The target, a ChsH2 rubredoxin-like zinc ribbon domain-containing protein from Hyphomicrobiales: MTPGIPLSRCTGCGTGFFPHRLICPRCGEASWQTDRVEAGVVEQMTTVRYAAGRDRWEPRYIACVRTSEGQVINAGLEEPLPEQTAVRLFDRDGCPIARRALG

The starting design, a 93-residue minibinder: HNYLERNRKILILLISIIIGMPIESEDYIYDLADFFLKFVYKQGLDLSDEYDLIYVIRNIIIKAKLVFEIPDIDEDEIIESAIKEAKEFLKNN

The two are predicted to dock like this:
């Protein structure tokens, strides 16, 4: 698991996305640069009810995270985190993971 | 008339295709659909626009990997199938 996630930033208007988009919806350019982003804030959290078997239930946690550069991305959480919790972002095989920042 | 209901149905369809699990346990589908419905709304995404649709599909794939241990299969094939089914749904609704 690697610190930071790769945002694709449109070179025409500066809008960033994760995952990558083929054409920028804001300005129509198809020219991108990659910016790694390591921090954000939880804006929305959801517990997903995942049943692994008939008598087994375990929660999974997912979130919308606003990155320090202002983009909203989807990330997994290892624990439920309240809205507005500061997080660090990690890349696990192309999947963003957010963890509570420092403590 | 009701983009909220249409979008919810499209999202349920996409999640079902991408995850590929039996219908017998649907709680996670509705949890994910509600999450992505809010995501689509907050991001101003139009699921009838192919570029927005592809972006949402890729976000669902990422969440599926985070939530489930889905076998590593051809994601391009899943994306193509999901686009096809969503476009067919939109044509009929």
């Amino acid at each position: 698991m690697t610190p930071g996630i790769p945002l694709s930033r449109c070179t025409g208007c500066g809008t960033g996305f994760f995952p990558h988009r083929l054409i920028c919806p804001r300005c129509g350019e198809a020219s991108w640069q990659t910016d790694r982003v390591e921090a954000g804030v939880v804006e929305q959290m959801t517990t997903v009810r995942y049943a692994a078997g008939r008598d087994r239930w375990e929660p999974r946690y997912i979130a919308c995270v606003r990155t320090s550069e202002g983009q909203v991305i989807n990330a997994g959480l290892e624990e439920p985190l309240p809205e507005q919790t500061a997080v660090r972002l990690f890349d696990r095989d192309g999947c963003p993971i957010a963890r509570r920042a420092l403590g | 008339h009701n983009y909220l209901e249409r979008n919810r149905k499209i999202l349920i369809l996409l999640i079902s295709i991408i995850i590929g699990m039996p219908i017998e346990s649907e709680d996670y589908i509705y949890d994910l659909a509600d999450f992505f419905l809010k995501f689509v709304y907050k991001q101003g995404l139009d699921l009838s626009d192919e570029y927005d649709l592809i972006y949402v599909i890729r976000n669902i794939i990422i969440k599926a990997k985070l939530v489930f241990e889905i076998p590593d299969i051809d994601e391009d094939e899943i994306i193509e199938s999901a686009i096809k089914e969503a476009k067919e749904f939109l044509k009929n609704n």

The target site combined a strand surface, including Q44, T46, V48, I62 and N74, with loop stretches at F18 to I23 and R49 to A51. The binder laid helix 2 across the strands and beside the second stretch, while helix 3 ran from the first stretch toward target C95 and I97. All structures and binding outcomes here were predictions, with no measured affinities behind them.

Each step made replacements in the binder and was judged against the incumbent, the best design up to that point.

The first step combined D31Y, F39Y, Y51H and R58F. D31 had lain against target V48 and R49, holding the latter by a salt bridge and a backbone hydrogen bond. F39 had touched target N74, Y51 had engaged R21 and I23, and R58 had bonded to the H20 backbone. The result was a predicted loss. The variant could not be placed reliably, so no single replacement could be blamed, although removing polar anchors at both 31 and 58 was a plausible cost.

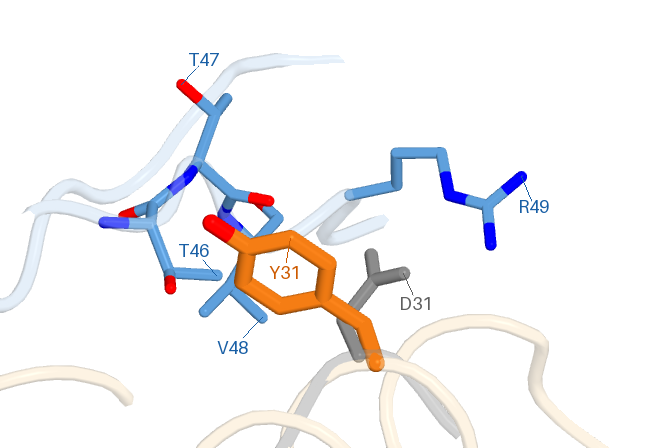
D31Y overlaid on the earlier pose near target V48 and R49, with the old side chain gray, the new one orange and target residues blue. In every panel, a dashed line is a polar contact in that particular model; a bond that most other predictions lack is treated as absent in the text.

Next came L32M and Y55K. L32 had rested on target V48, while Y55 had covered target F17, F18, P19 and R21 and hydrogen-bonded to the F18 backbone. The pair was expected to reduce affinity. Again the binding geometry was uncertain, but lysine probably made a poor substitute for a ring and brought positive charge near target R21.

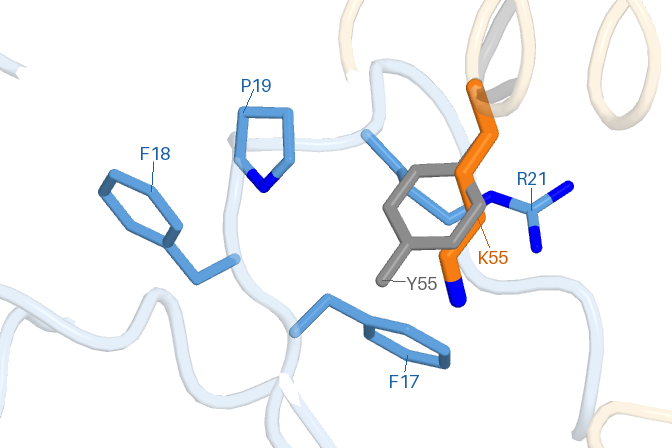
Y55K overlaid on the earlier pose by target F17, F18, P19 and R21.

D31E then lengthened the acidic side chain facing target V48 and R49. Predicted affinity hardly moved, and the incumbent stayed. E31 kept the salt bridge and backbone hydrogen bond to target R49 but lost the close fit against V48. In this setting, the polar links apparently sufficed.

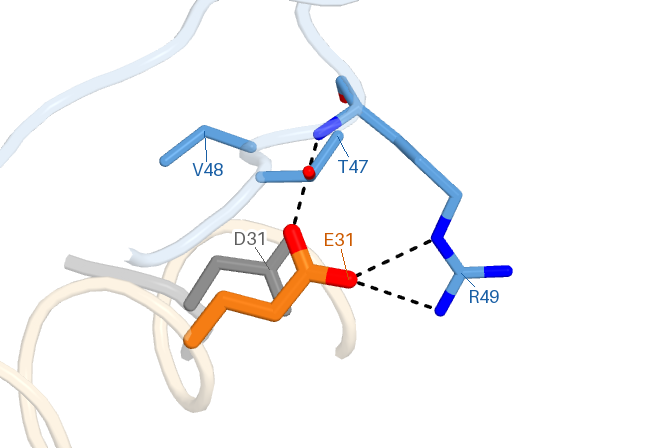
D31E near target V48 and R49.

Y55M, on its own, replaced the ring covering target F17, F18, P19 and R21. A predicted loss followed, with no dependable model of the complex. Methionine is hydrophobic but flexible, so the patch seemed to need the shape of tyrosine, its hydroxyl, or both.

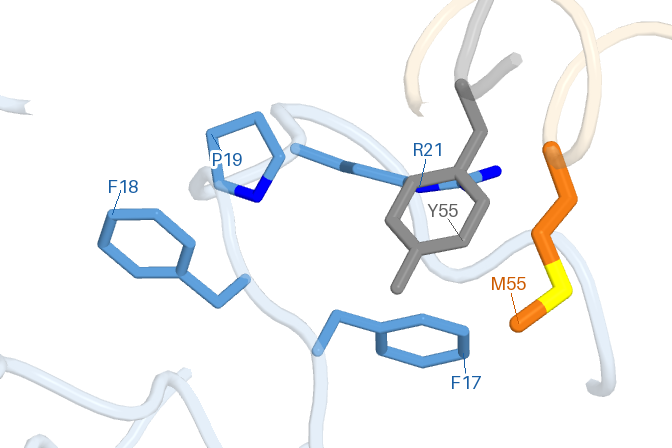
Y55M beside target F17, F18, P19 and R21.

R58K altered the residue that hydrogen-bonded to the target H20 backbone. Predicted binding was essentially unchanged, and the replacement was not kept. K58 preserved the bond and also touched target P19, suggesting that either long, basic donor could serve.

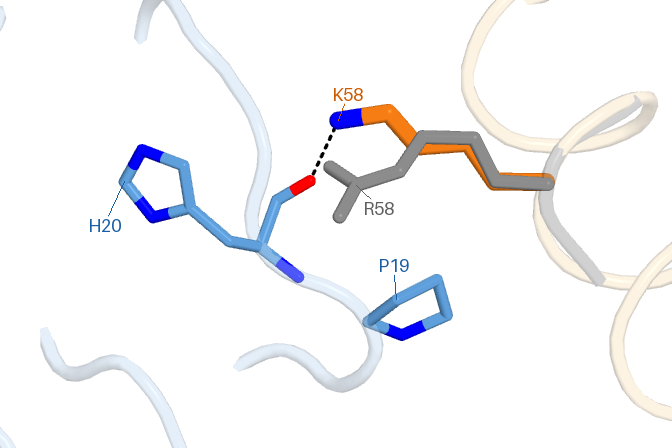
R58K next to target P19 and H20.

The following step brought Y28Q, F35H, Y55F and F68M together. Y28 had only grazed target V48 and R49, whereas F35 had sat among target Q44, T46, I62, A63, C64 and N74. Y55 had covered the target patch around F18, and F68 had touched Y50. This produced a large predicted gain and a new incumbent.

H35 hydrogen-bonded to target Q44, T46 and N74 while staying against I62 and A63, and Q28 settled on target V48 and Y50. F55 lost the hydrogen bond and the contact with target F17, and M68 made no lasting contact. Histidine offered an attractive explanation, a flat ring able to satisfy polar neighbours, but the credit belonged to the whole set.

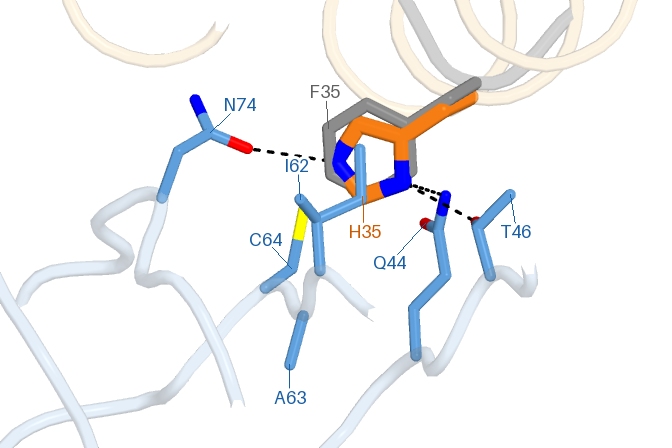
F35H among target Q44, T46, I62 and N74.

D27Y and D31W exchanged the acidic residues salt-bridged to target R49 for aromatics. Together they were expected to reduce affinity. Y27 had no persistent partner, and W31 merely brushed target T46 and T47. The rings evidently offered little in return for the polar links, even though binder Q28 picked up a bond to the target R49 backbone.

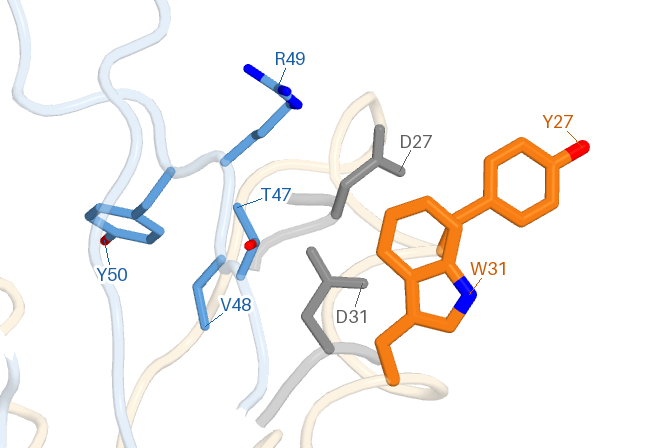
D27Y and D31W around target V48, R49 and Y50.

M21Q, Q28I, D52Q and I62L were tried next. M21 had no regular target contact, Q28 lay on target V48 and Y50, D52 formed a salt bridge with target R21, and binder I62 touched target F18, P19 and C95. The combination gave a predicted loss. Q21 stayed out of contact and I28 kept the same neighbours, but Q52 gave up the salt bridge and L62 lost target P19. Either of those last changes might have been responsible.

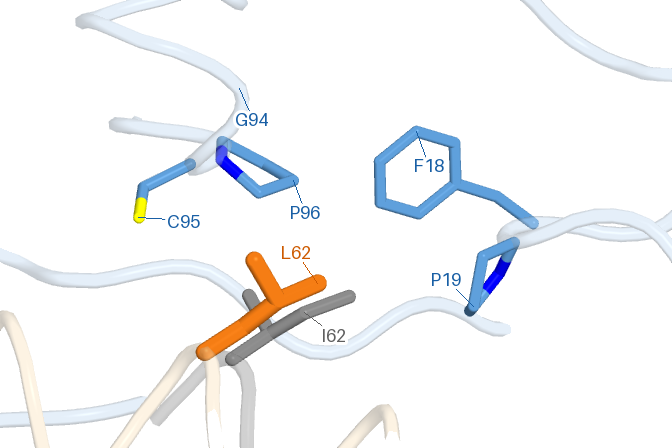
Binder I62L near target F18, P19 and C95.

Another step joined F36L, F39Y, F55Y and M68G. F36 had touched target N74, F39 had met C64, V72 and N74, and F55 had covered F18, P19 and R21; M68 had no steady partner. The prediction was a loss of affinity. Y55 regained target F17 and the bond to the F18 backbone, but L36 and Y39 both lost target N74. G68 remained out of contact, and its neighbour E69 lost a salt bridge to target R60. Poorer coverage of the strands, or a helix loosened by glycine, could have explained the result.

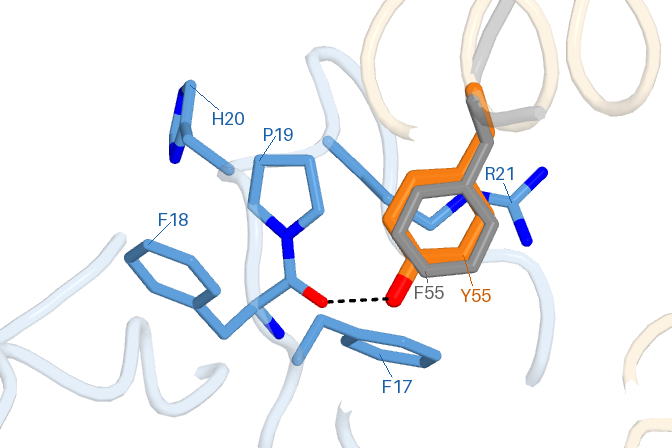
F55Y beside target F17, F18, P19 and R21.

I62W enlarged the binder residue lying against target F18, P19 and C95. This was expected to reduce affinity. W62 only skimmed target P19, G94 and C95 and no longer reached F18, so the indole was probably too bulky to settle where isoleucine had.

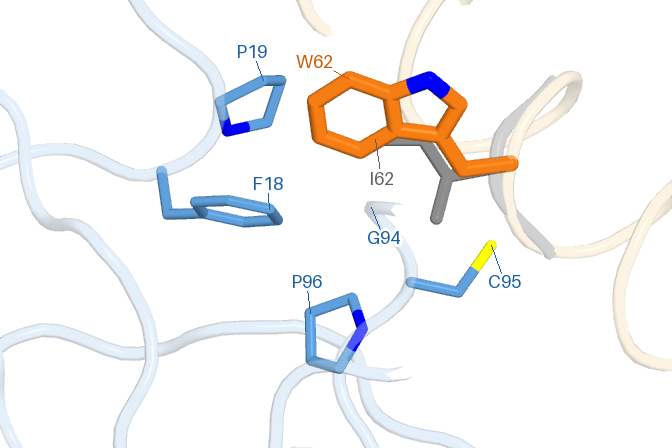
Binder I62W near target F18, P19, G94 and C95.

I17V, H35F, F55Y and M68F followed. I17 and M68 lacked stable target contacts, H35 bonded to target Q44, T46 and N74, and F55 covered target F18, P19 and R21. The predicted loss was large, and no trustworthy arrangement emerged. Removing the histidine's hydrogen bonds was the leading suspect, though this step did not isolate it.

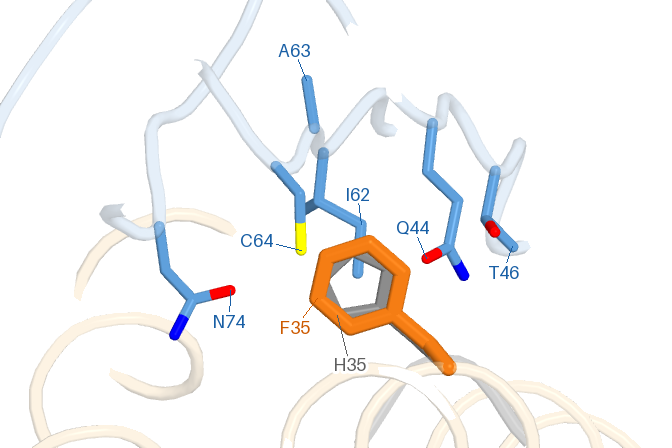
H35F among target Q44, T46, I62 and N74.

F55Y was then made alone, adding a hydroxyl to the ring on target F18, P19 and R21. It gave a predicted gain and became the incumbent. Y55 recovered target F17 and the hydrogen bond to the F18 backbone, while binder K63 bonded to the target N74 backbone. The hydroxyl probably anchored a ring that already fitted. Its benefit had apparently been masked in the earlier combinations, a reminder that a group's outcome need not apply to each member.

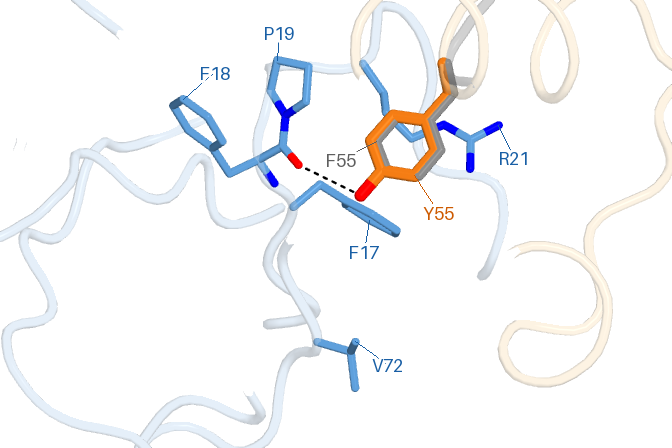
F55Y with target F17, F18, P19, R21 and V72.

D31E returned on this new background, where D31 still touched target V48 and held R49 by both charge and backbone. This time there was a large predicted loss. E31 retained only the salt bridge, and binder H35 lost a backbone hydrogen bond with target Q44. The extra methylene may have shifted helix 2 in a way the starting design had tolerated better.

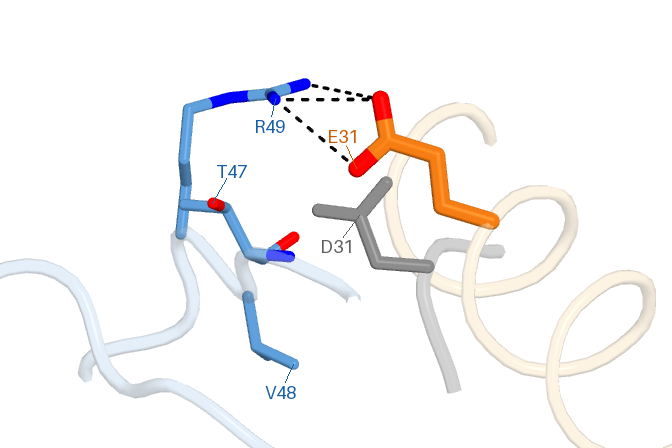
D31E beside target T47, V48 and R49.

The next step paired D27K with M68F. D27 had formed a salt bridge with target R49, while M68 had made no consistent contact. The pair was expected to enhance affinity and was carried forward. K27 still leaned on target R49 without the bridge, F68 reached target Y50, and binder Q28 bonded to the target A51 backbone. The restored aromatic contact may have helped, but the contacts did not explain why lysine was acceptable beside arginine.

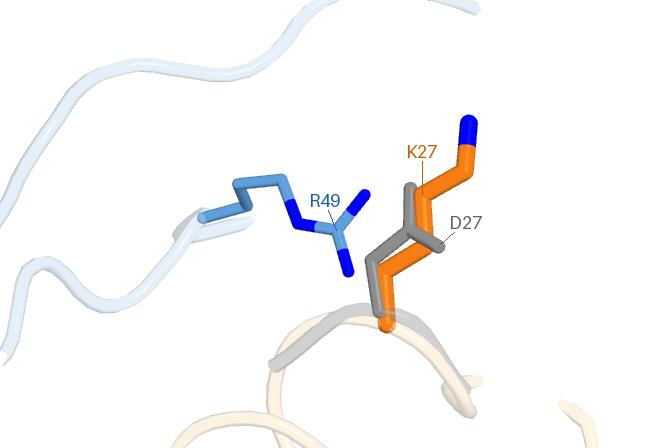
D27K next to target R49.

Y55E and L66F changed the ring on the target's F17 to R21 patch and the leucine against target C95 and I97. A predicted loss resulted. F66 spread farther, adding target I62, G76 and R92, but E55 kept only a glancing contact with target R21. Given the other results at 55, losing the ring probably outweighed any benefit at 66.

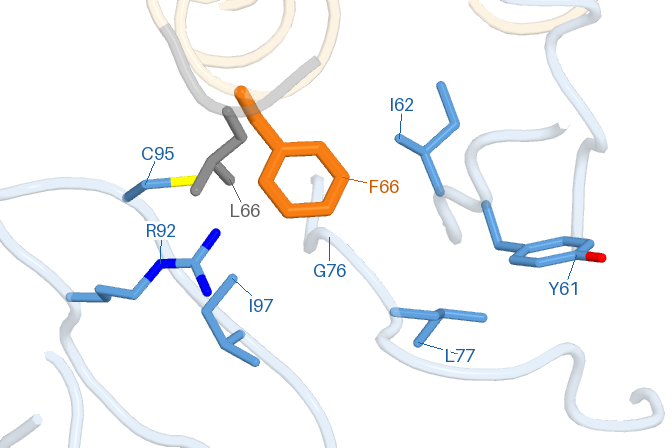
L66F among target I62, G76, R92, C95 and I97.

D31E was tried again, now with K27 nearby and D31 still engaging target V48 and R49. It was expected to reduce affinity sharply. E31 made only faint contact with target T46 and T47, and binder K27 also lost target R49. Once more, the H35-containing interface seemed to need the shorter reach of aspartate.

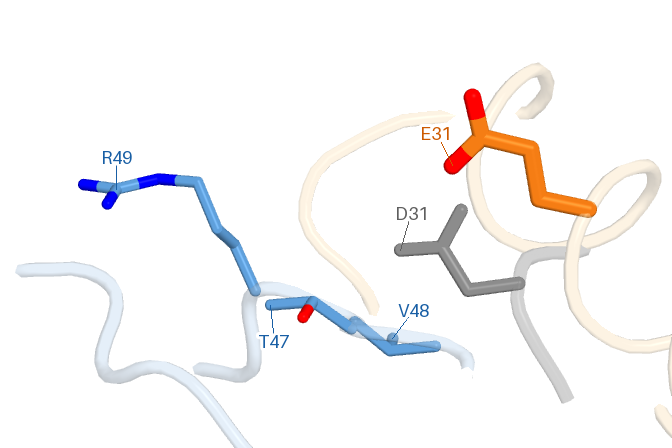
D31E near target T47, V48 and R49.

N59M and K63Y replaced residues that both hydrogen-bonded to target N74, with K63 also touching A75. The outcome was a predicted loss. M59 traded its bond for contact with target P19, while Y63 kept the backbone bond and added target I62 and C95. Across the interface, binder D31 lost target V48 and its bond to the R49 backbone. The missing asparagine bond or a displacement caused by the larger ring might have been the cost.

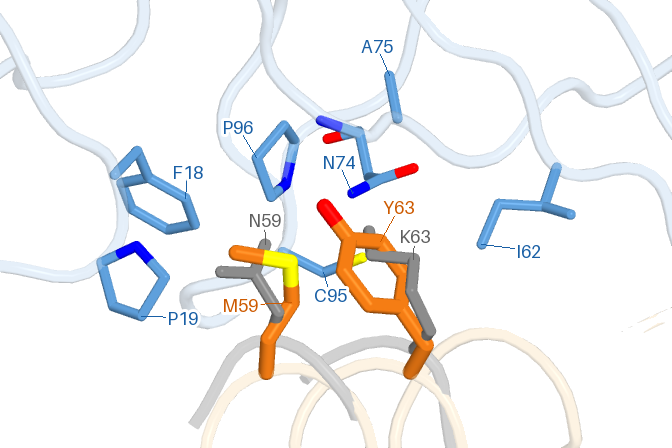
N59M and K63Y around target P19, I62, N74 and C95.

K63I changed only the lysine that touched target N74 and A75 and bonded to the N74 backbone. It brought a predicted gain and took over as the incumbent. I63 gave up the bond but kept both neighbours and added target I62, while binder Y51 regained a backbone hydrogen bond with target R21. A compact nonpolar side chain probably filled this spot without the cost of partly burying a charge.

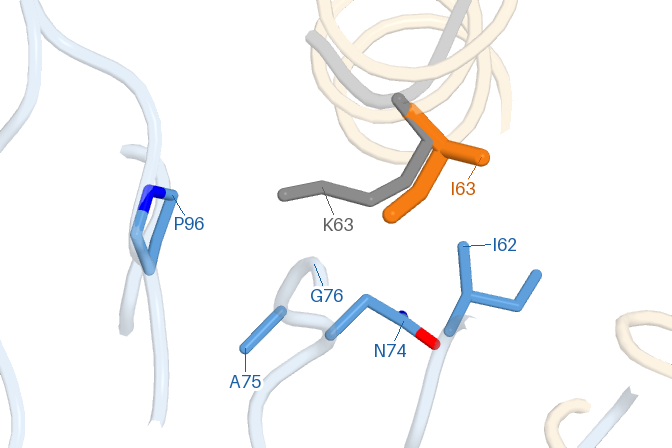
K63I against target I62, N74 and A75.

Q28Y restored the original residue where glutamine lay along target V48, R49 and Y50. The prediction showed no appreciable change, so Q28 stayed. Y28 exchanged those contacts for a main-chain hydrogen bond with target R49, which suggested a fairly permissive position.

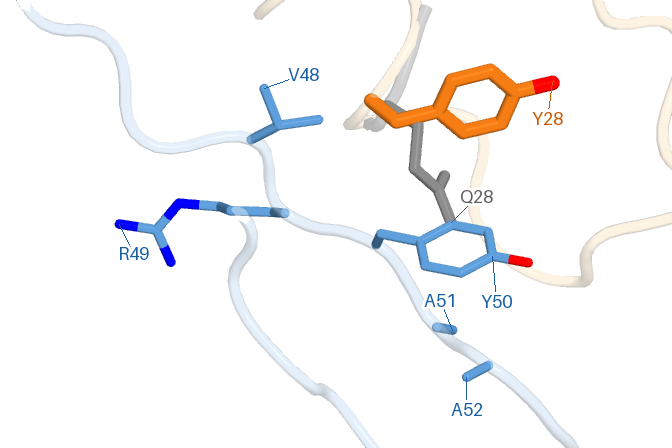
Q28Y alongside target V48, R49 and Y50.

The best design overall was therefore the incumbent established by K63I: HNYLERNRKILILLISIIIGMPIESEKQIYDLADHFLKFVYKQGLDLSDEYDLIYVIRNIIIIAKLVFEIPDIDEDEIIESAIKEAKEFLKNN

It differed from the start by D27K, Y28Q, F35H and K63I, since positions 55 and 68 had returned to their original residues. Its interface was modelled with confidence, and it represented a large predicted gain over the start.

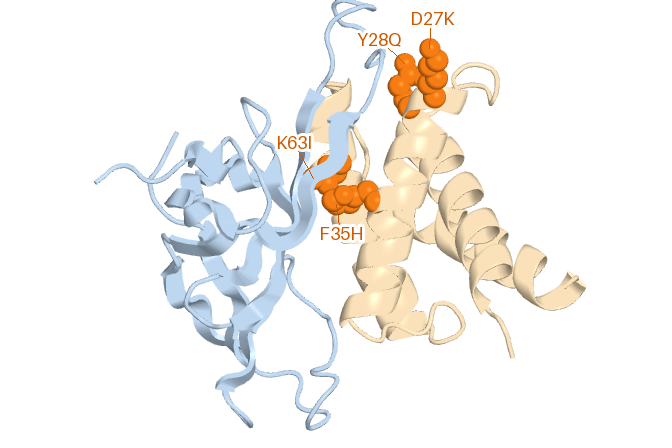
The final complex, with the target pale blue, the binder pale orange and side chains differing from the start as orange spheres.

For this target, the predictions favored close-fitting side chains with well-placed hydrogen bonds. On binder helix 2, that meant aspartate at 31 against target V48 and the R49 backbone, and, on evidence from grouped replacements, histidine at 35 among target Q44, T46 and N74. Binder F36 and F39 covered the adjoining strand surface, while position 28 allowed some variety.

On helix 3, the predictions favored tyrosine at 55 for the target's F17 to R21 patch, isoleucine at 62 against target F18, P19 and C95, and isoleucine at 63 against target I62, N74 and A75. Binder D52 and N59 supplied polar links to target R21 and N74, and either arginine or lysine served at 58. The predictions argued against non-aromatic residues at 55, tryptophan at 62, and longer or bulkier side chains at 31 once H35 was in place.